Side-chain recognition between an antibody Fv and a Pseudomonas TUDOR domain protein

The target is the hypervirulence associated TUDOR domain-containing protein of the Pseudomonas syringae group, or one domain of it: MTTAFKVGDAVRWNSEAGEIHGKVTKVHVKDVEFMGKQRPASKDEPQFEVKSDKTGHLAMHHAEALKRA

The starting binder is an antibody Fv: VH: EVQLVESGGGLVQPGGSLRLSCAASGFTLSDGQTNWVRQAPGKGLEWVGEIIISKLYETTHYAESVKGRFTISRDDSKNSLYLQMNSLKTEDTAVYYCARTPPRRGGKRIPGDNKAPWGQGTTVTVSS VL: DIVMTQTPLSLSVTPGQPASISCKSSQSVVDSNGFNHLNWVLQKPGQSPQRLIYEASNRDSGVPDRFSGSGSGTDFTLKISRVEAEDVGVYYCMQDAGDNTFGQGTKLEIK

In silico complex, binder last:
């Protein structure tokens, strides 16, 4: 069970295509537009931008959706 | 008694480097937000950067004017933060302060942890 | 960056009279939990800054009750009900909703 993530950490998460491995690329601590959609974020409830190692595609998740690789 | 103490200021030539320290006592830096703030002679306060440490993440952020040149790091064994300043410019001349913002959990302030000290500052002069 | 604009930039006040300082932000400083990330900071002559007010309206410990903060979203005010000689210095508003920014400062003097 992970407690903290930072930029550069290797992580894994679930997608419709299965489990994805990648890295944290940004930690969002304020509201942000992502793929045309406003995503709430705060210092208490951050959003993690992650990048797939295989495809380079970006996704955004709260901490509880991420696991250490 | 909570305190922050900055140190490491001095005179440096343009293009040089300097490392400032921010030592905490009476609380731990391992949970919360600490800012570096500077004040050029005769000017107002300018935010330089922050480190935020929580159960969910650790992250640093920097003012655009220093991004890529300044790096914040920590040493938990000394309850201290550092500001590594590289490629210094004359406009970086200032008094540098560190200042705490108390942590919150679940969007709420933690009872009994509301102290937001500022240090006394350390002076950096960048001059040929 | 969120730009913080203070007015006035300078005040000269007779002791015992009130003072009021306005701070406007270019974007909302309210987080997703409804808290205003707006602080008031005082720098007395020859001293380092000190926080007076956090979350727009909460006084820090030891701050006299003649200081009050109000406002929400983008529009904030610091009021001093009766200015005293010890209140001289430069007052800054500062937002910490994300990457922090300060207003220009308001210098308070006694006339």

The site is mostly loop. Target residues 42 to 46 place K43 beside the acidic D44 and E45, while F5, V27, V29, P46 and F48 offer nonpolar surface, and a helix contributes A63 and E64. Binder residues are marked HC or LC, for heavy or light chain, and numbered sequentially along each chain; unmarked residues are the target's. Every structure and binding outcome here is computed, and none is measured.

The first trial is HC Y57I, which is predicted to lose on affinity against the starting design, the initial incumbent. An aromatic ring in CDR-H2 gives way to a smaller, branched side chain. Neither design has a reliable pose, so contacts cannot explain the loss.

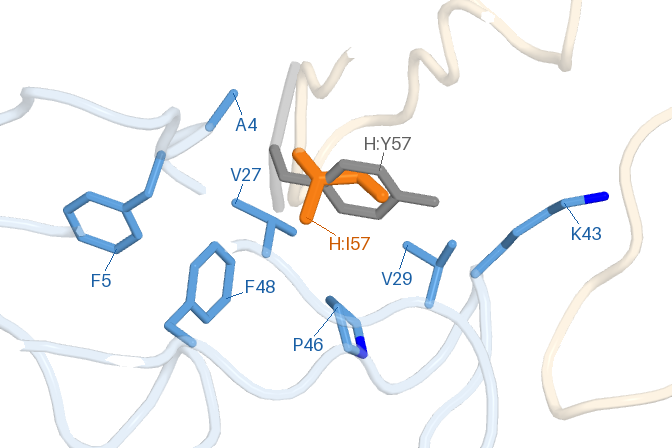
HC Y57I is shown near target F5, P46 and F48, with the old side chain gray, the new one orange and target residues blue. Only one of the repeated predictions is pictured each time, with dashes for its possible hydrogen bonds; the description keeps to bonds found in a majority of the models.

Per the model, HC E58W + HC R104A + HC G107H probably impairs recognition of the target. The mutations replace an acid in CDR-H2 with a bulky ring and remove an arginine and a flexible glycine from CDR-H3. With no dependable pose, the cause remains open.

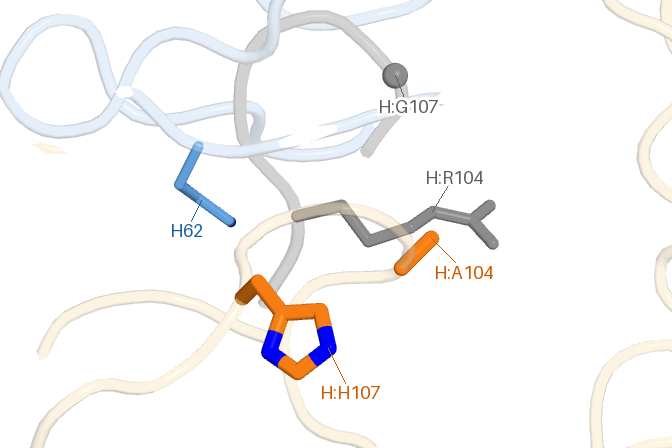
HC G107H and HC R104A are shown with target H62, the old binder laid onto the new pose.

With HC I52R + HC S54N + HC Y57D, the modelled complex weakens. Two largely hydrophobic CDR-H2 side chains become charged and would be costlier to bury, but the pose is too uncertain to confirm that explanation. The starting design remains the incumbent.

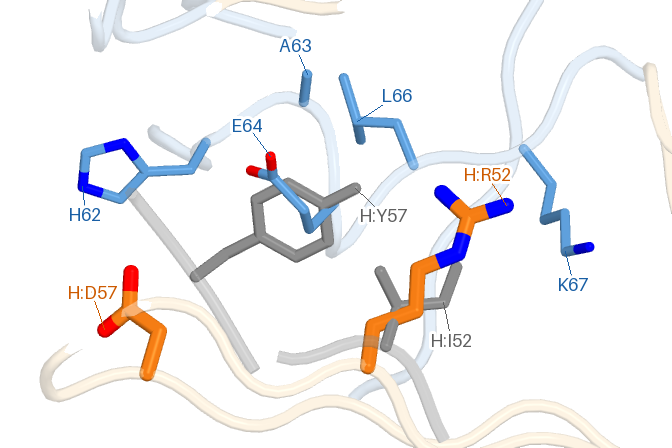
HC Y57D and HC I52R are shown with target H62, A63 and E64, the old binder laid onto the new pose.

Compared with the incumbent, HC Q33I + HC Y57F + LC N33R produces far tighter predicted binding, and all three mutations are carried forward. A defined pose now appears. HC I33 rests against K43, and HC F57 lies on D44, P46 and F48. LC R33 hydrogen-bonds to S42 and forms salt bridges with D44 and E45, a natural pairing of a broad, positive guanidinium group with adjacent acids. The trial does not separate the three contributions.

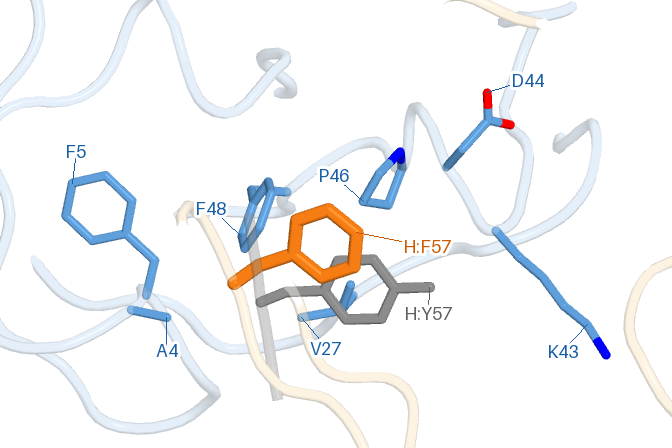
HC Y57F is shown with target residues including D44, P46 and F48.

Against this new incumbent, the HC F57Y + LC R33K + LC N100D variant loses on predicted affinity. The tyrosine keeps P46 and F48, exchanges D44 for F5 and hydrogen-bonds to the K43 backbone. LC D100 turns a hydrogen bond with K43 into a salt bridge, while LC K33 holds E45 but releases S42 and D44. Meanwhile D44 gains a salt bridge to HC R104 and loses its bond to the HC G107 backbone. The lysine's narrower network may outweigh the gains, though no mutation is isolated.

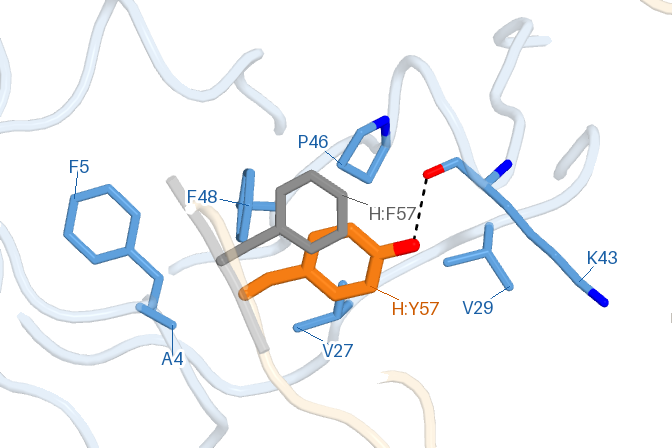
HC F57Y is shown with target F5, K43, P46 and F48.

Per the model, HC R104H + HC G106N + LC G98E probably impairs recognition severely. In the incumbent, HC R104 leans on D44, HC G106 grazes D44 and E45, and the LC G98 backbone hydrogen-bonds to K43. The variant has no reliable pose. Removing a positive charge beside the acids, or adding side chains where glycines approach the target, could each be responsible.

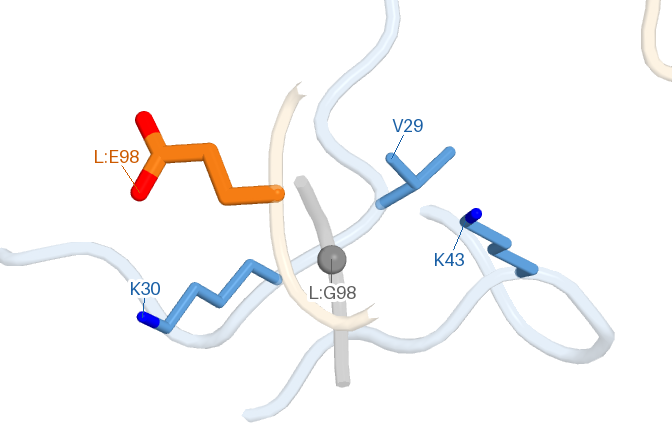
LC G98E is shown with target V29, K30 and K43.

Owing to HC F57H, the modelled complex weakens greatly. Phenylalanine covers D44, P46 and F48, whereas the histidine variant cannot be placed with confidence. A ring alone is apparently insufficient: the smaller, more polar imidazole is probably a poor partner for proline and phenylalanine.

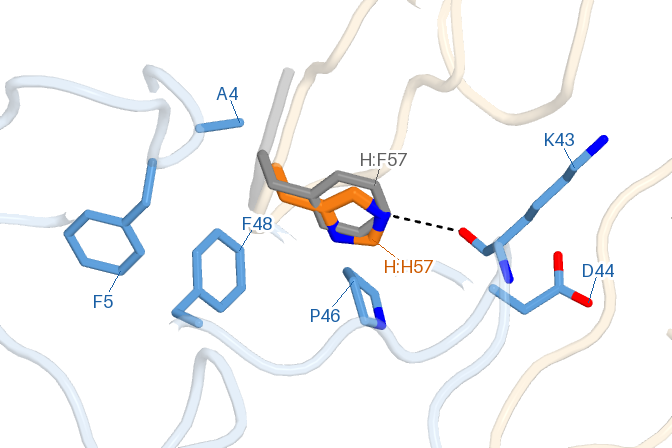
HC F57H is shown with target D44, P46 and F48.

LC G98A, when compared with the incumbent, produces looser predicted binding. The backbone hydrogen bond to K43 survives, and the new methyl group touches K30, so the contacts do not explain the loss. Glycine may allow a CDR-L3 conformation that alanine strains.

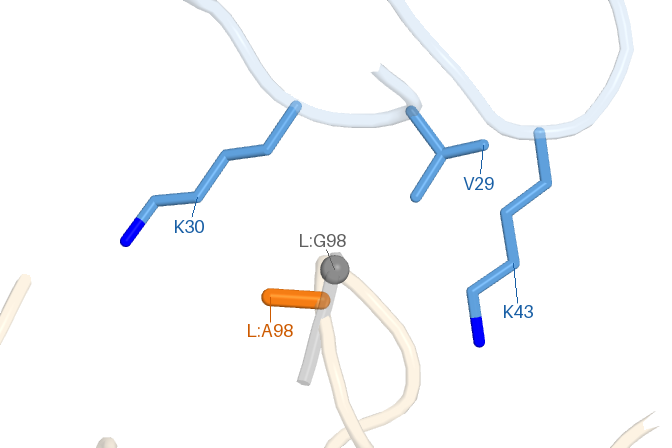
LC G98A is shown with target V29, K30 and K43.

The HC G106M + LC S32D + LC N100F variant is predicted to lose heavily on affinity against the incumbent. Beforehand, HC G106 skims D44 and E45, LC S32 brushes D31 and P40, and LC N100 hydrogen-bonds to K43; afterwards the pose is uncertain. Methionine might crowd the acidic loop, aspartate might repel D31, and a phenyl group cannot replace the amide's hydrogen bond.

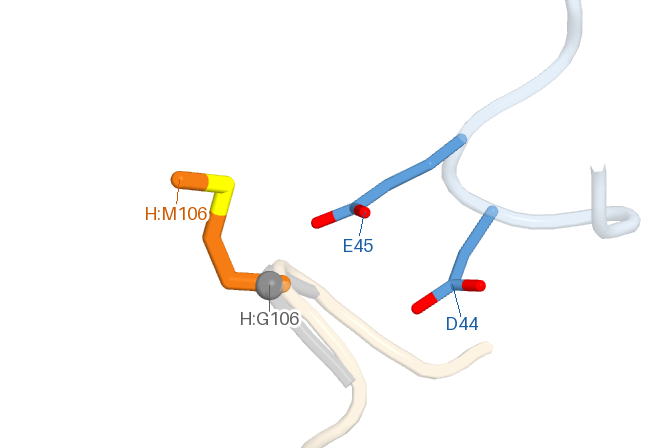
HC G106M is shown with target D44 and E45.

According to the model, HC I52Y probably does great harm to recognition. Isoleucine lies against K43, and with tyrosine no trustworthy pose remains. A compact aliphatic group suits the hydrocarbon stem of a lysine, and the space may be too tight for a long, rigid ring.

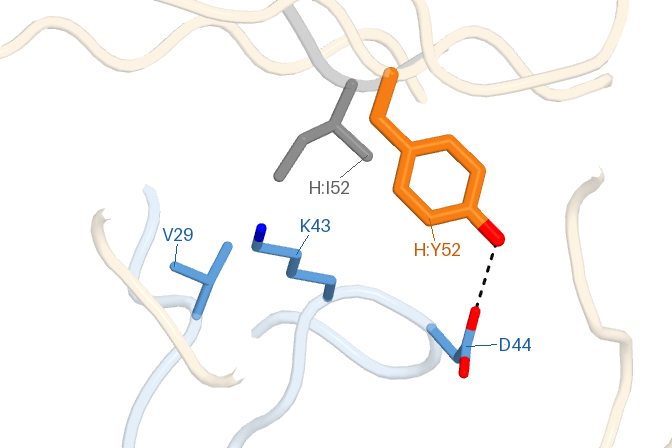
HC I52Y is shown with target V29, K43 and D44.

Owing to HC S54R, the complex is expected to weaken sharply. Serine makes only glancing contact with A4, yet the arginine variant has no settled pose. A position that contributes little may still be unable to accept bulk or charge.

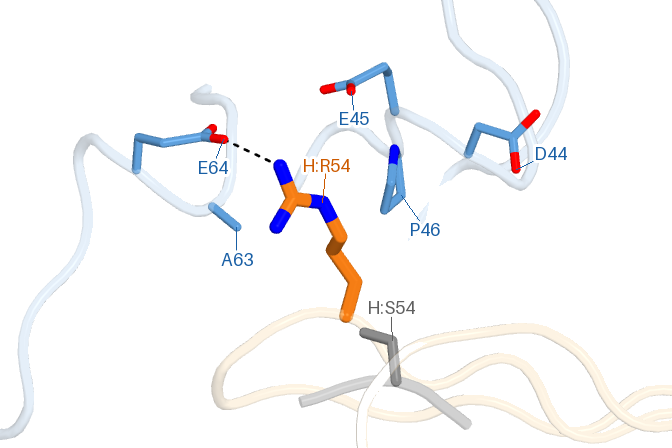
HC S54R is shown with target D44, E45, P46, A63 and E64.

Compared with the incumbent, HC T101R produces tighter predicted binding and is carried forward. Threonine has no steady target contact, whereas arginine reaches from CDR-H3 to form a salt bridge with D44. HC E50 now meets K43, and the backbone bond to D44 passes from HC G107 to HC R104. LC R33 gives up S42 and D44 but keeps E45. Each of the two acids thus has its own arginine, which plausibly accounts for the gain.

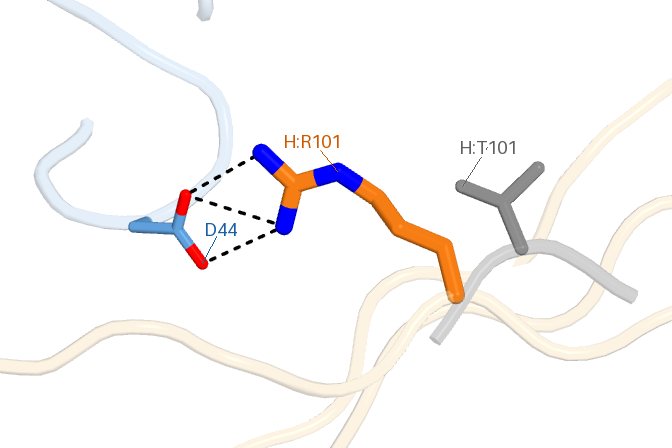
HC T101R is shown with target D44.

Against the updated incumbent, the HC F57Y variant roughly ties on predicted affinity and is not kept. Both rings cover P46 and F48. Tyrosine also reaches F5 and A63 and hydrogen-bonds to the D44 backbone. These additions may only repay the cost of taking a hydroxyl out of water, suggesting that the shared ring does most of the work.

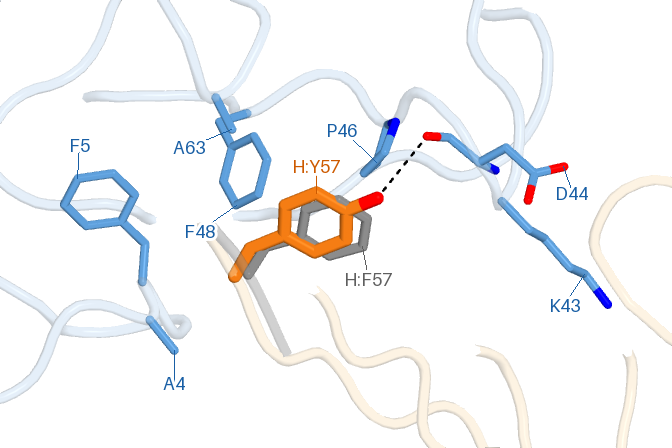
HC F57Y is shown with target F5, D44, P46, F48 and A63.

Per the model, HC I33Q + HC I52L + HC F57Y probably enhances recognition, and the variant becomes the incumbent. Where HC I33 simply touches K43, glutamine hydrogen-bonds to the K43 backbone and to D44. HC L52 preserves the packing against K43, and HC Y57 adds F5 and A63 to P46 and F48. HC R101 also settles against K43, while the LC D96 backbone loses its bond to that residue. Since tyrosine alone ties, the gain probably involves the glutamine, the leucine or the combination.

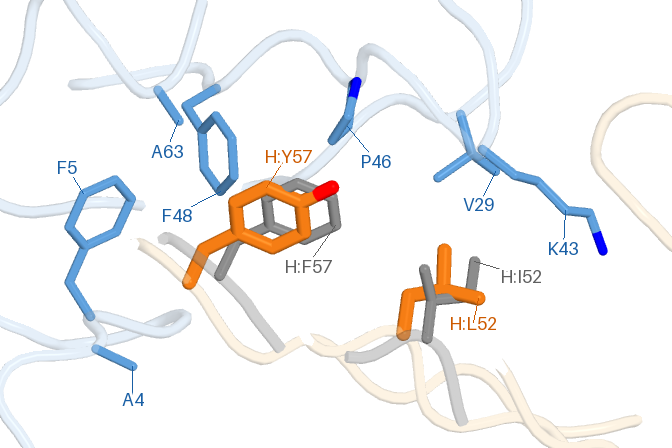
HC F57Y and HC I52L are shown with target F5, K43, P46, F48 and A63.

Owing to LC R33K, the modelled complex weakens greatly. Both side chains form a salt bridge with E45, so the contacts leave the loss unexplained. Arginine's longer reach and flat array of hydrogen-bond donors may hold the carboxylate in a way that lysine cannot.

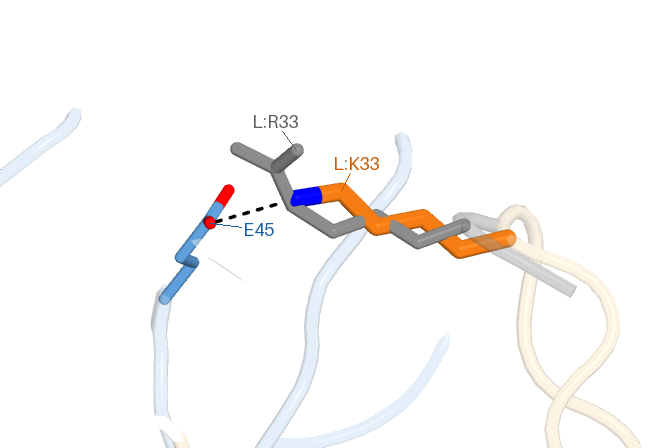
LC R33K is shown with target E45.

LC G98Q, when compared with the incumbent, produces far looser predicted binding. Glutamine lies against K30 and hydrogen-bonds to it, but the position loses its backbone bond to K43, which bonds to the LC D96 backbone instead. As with alanine, a new contact with K30 accompanies a loss, suggesting that a side chain here disturbs the loop.

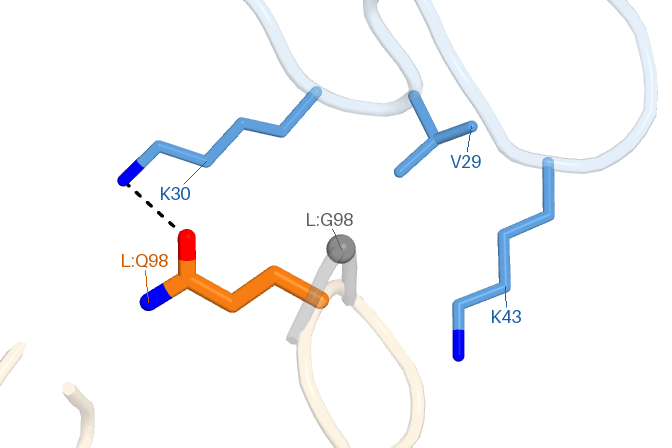
LC G98Q is shown with target V29, K30 and K43.

The best design overall comes from the fourteenth trial: VH: EVQLVESGGGLVQPGGSLRLSCAASGFTLSDGQTNWVRQAPGKGLEWVGEILISKLYETTHYAESVKGRFTISRDDSKNSLYLQMNSLKTEDTAVYYCARRPPRRGGKRIPGDNKAPWGQGTTVTVSS VL: DIVMTQTPLSLSVTPGQPASISCKSSQSVVDSRGFNHLNWVLQKPGQSPQRLIYEASNRDSGVPDRFSGSGSGTDFTLKISRVEAEDVGVYYCMQDAGDNTFGQGTKLEIK

It differs from the start by HC I52L + HC T101R + LC N33R, since HC Q33 and HC Y57 have reverted. Its predicted binding is far better than that of the start, and its interface is modelled with moderate confidence.

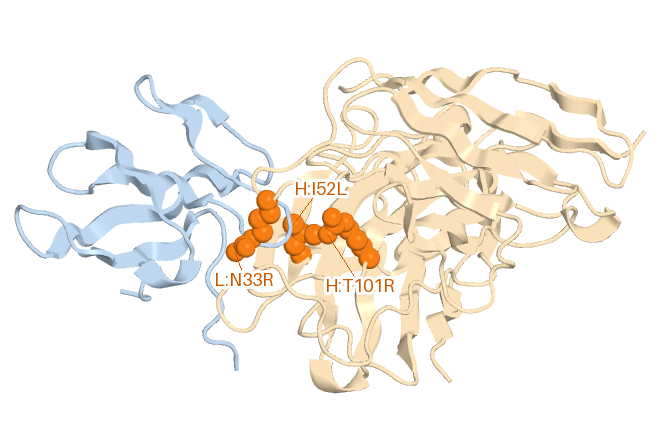
The whole final complex is shown with the target pale blue, the binder pale orange and the side chains that differ from the start as orange spheres.

The predictions favor a binder built around K43, D44 and E45. Arginines at HC 101 and LC 33 pair with D44 and E45 respectively, while HC Q33 and the HC R104 backbone add hydrogen bonds to this loop. K43 is held by a salt bridge from HC E50, hydrogen bonds from LC N100 and the LC G98 backbone, and an aliphatic side chain at HC 52. The patch at P46 and F48 prefers tyrosine or phenylalanine at HC 57. Beside it, HC L56 and HC E58 pair backbone to backbone with F5, and HC T59 and HC H61 cover V27 and V29.

The predictions disfavor lysine at LC 33, histidine or isoleucine at HC 57, tyrosine at HC 52, arginine at HC 54 and every replacement tried for LC G98. On this surface, a preserved charge or an added contact appears to be no substitute for a side chain of suitable shape.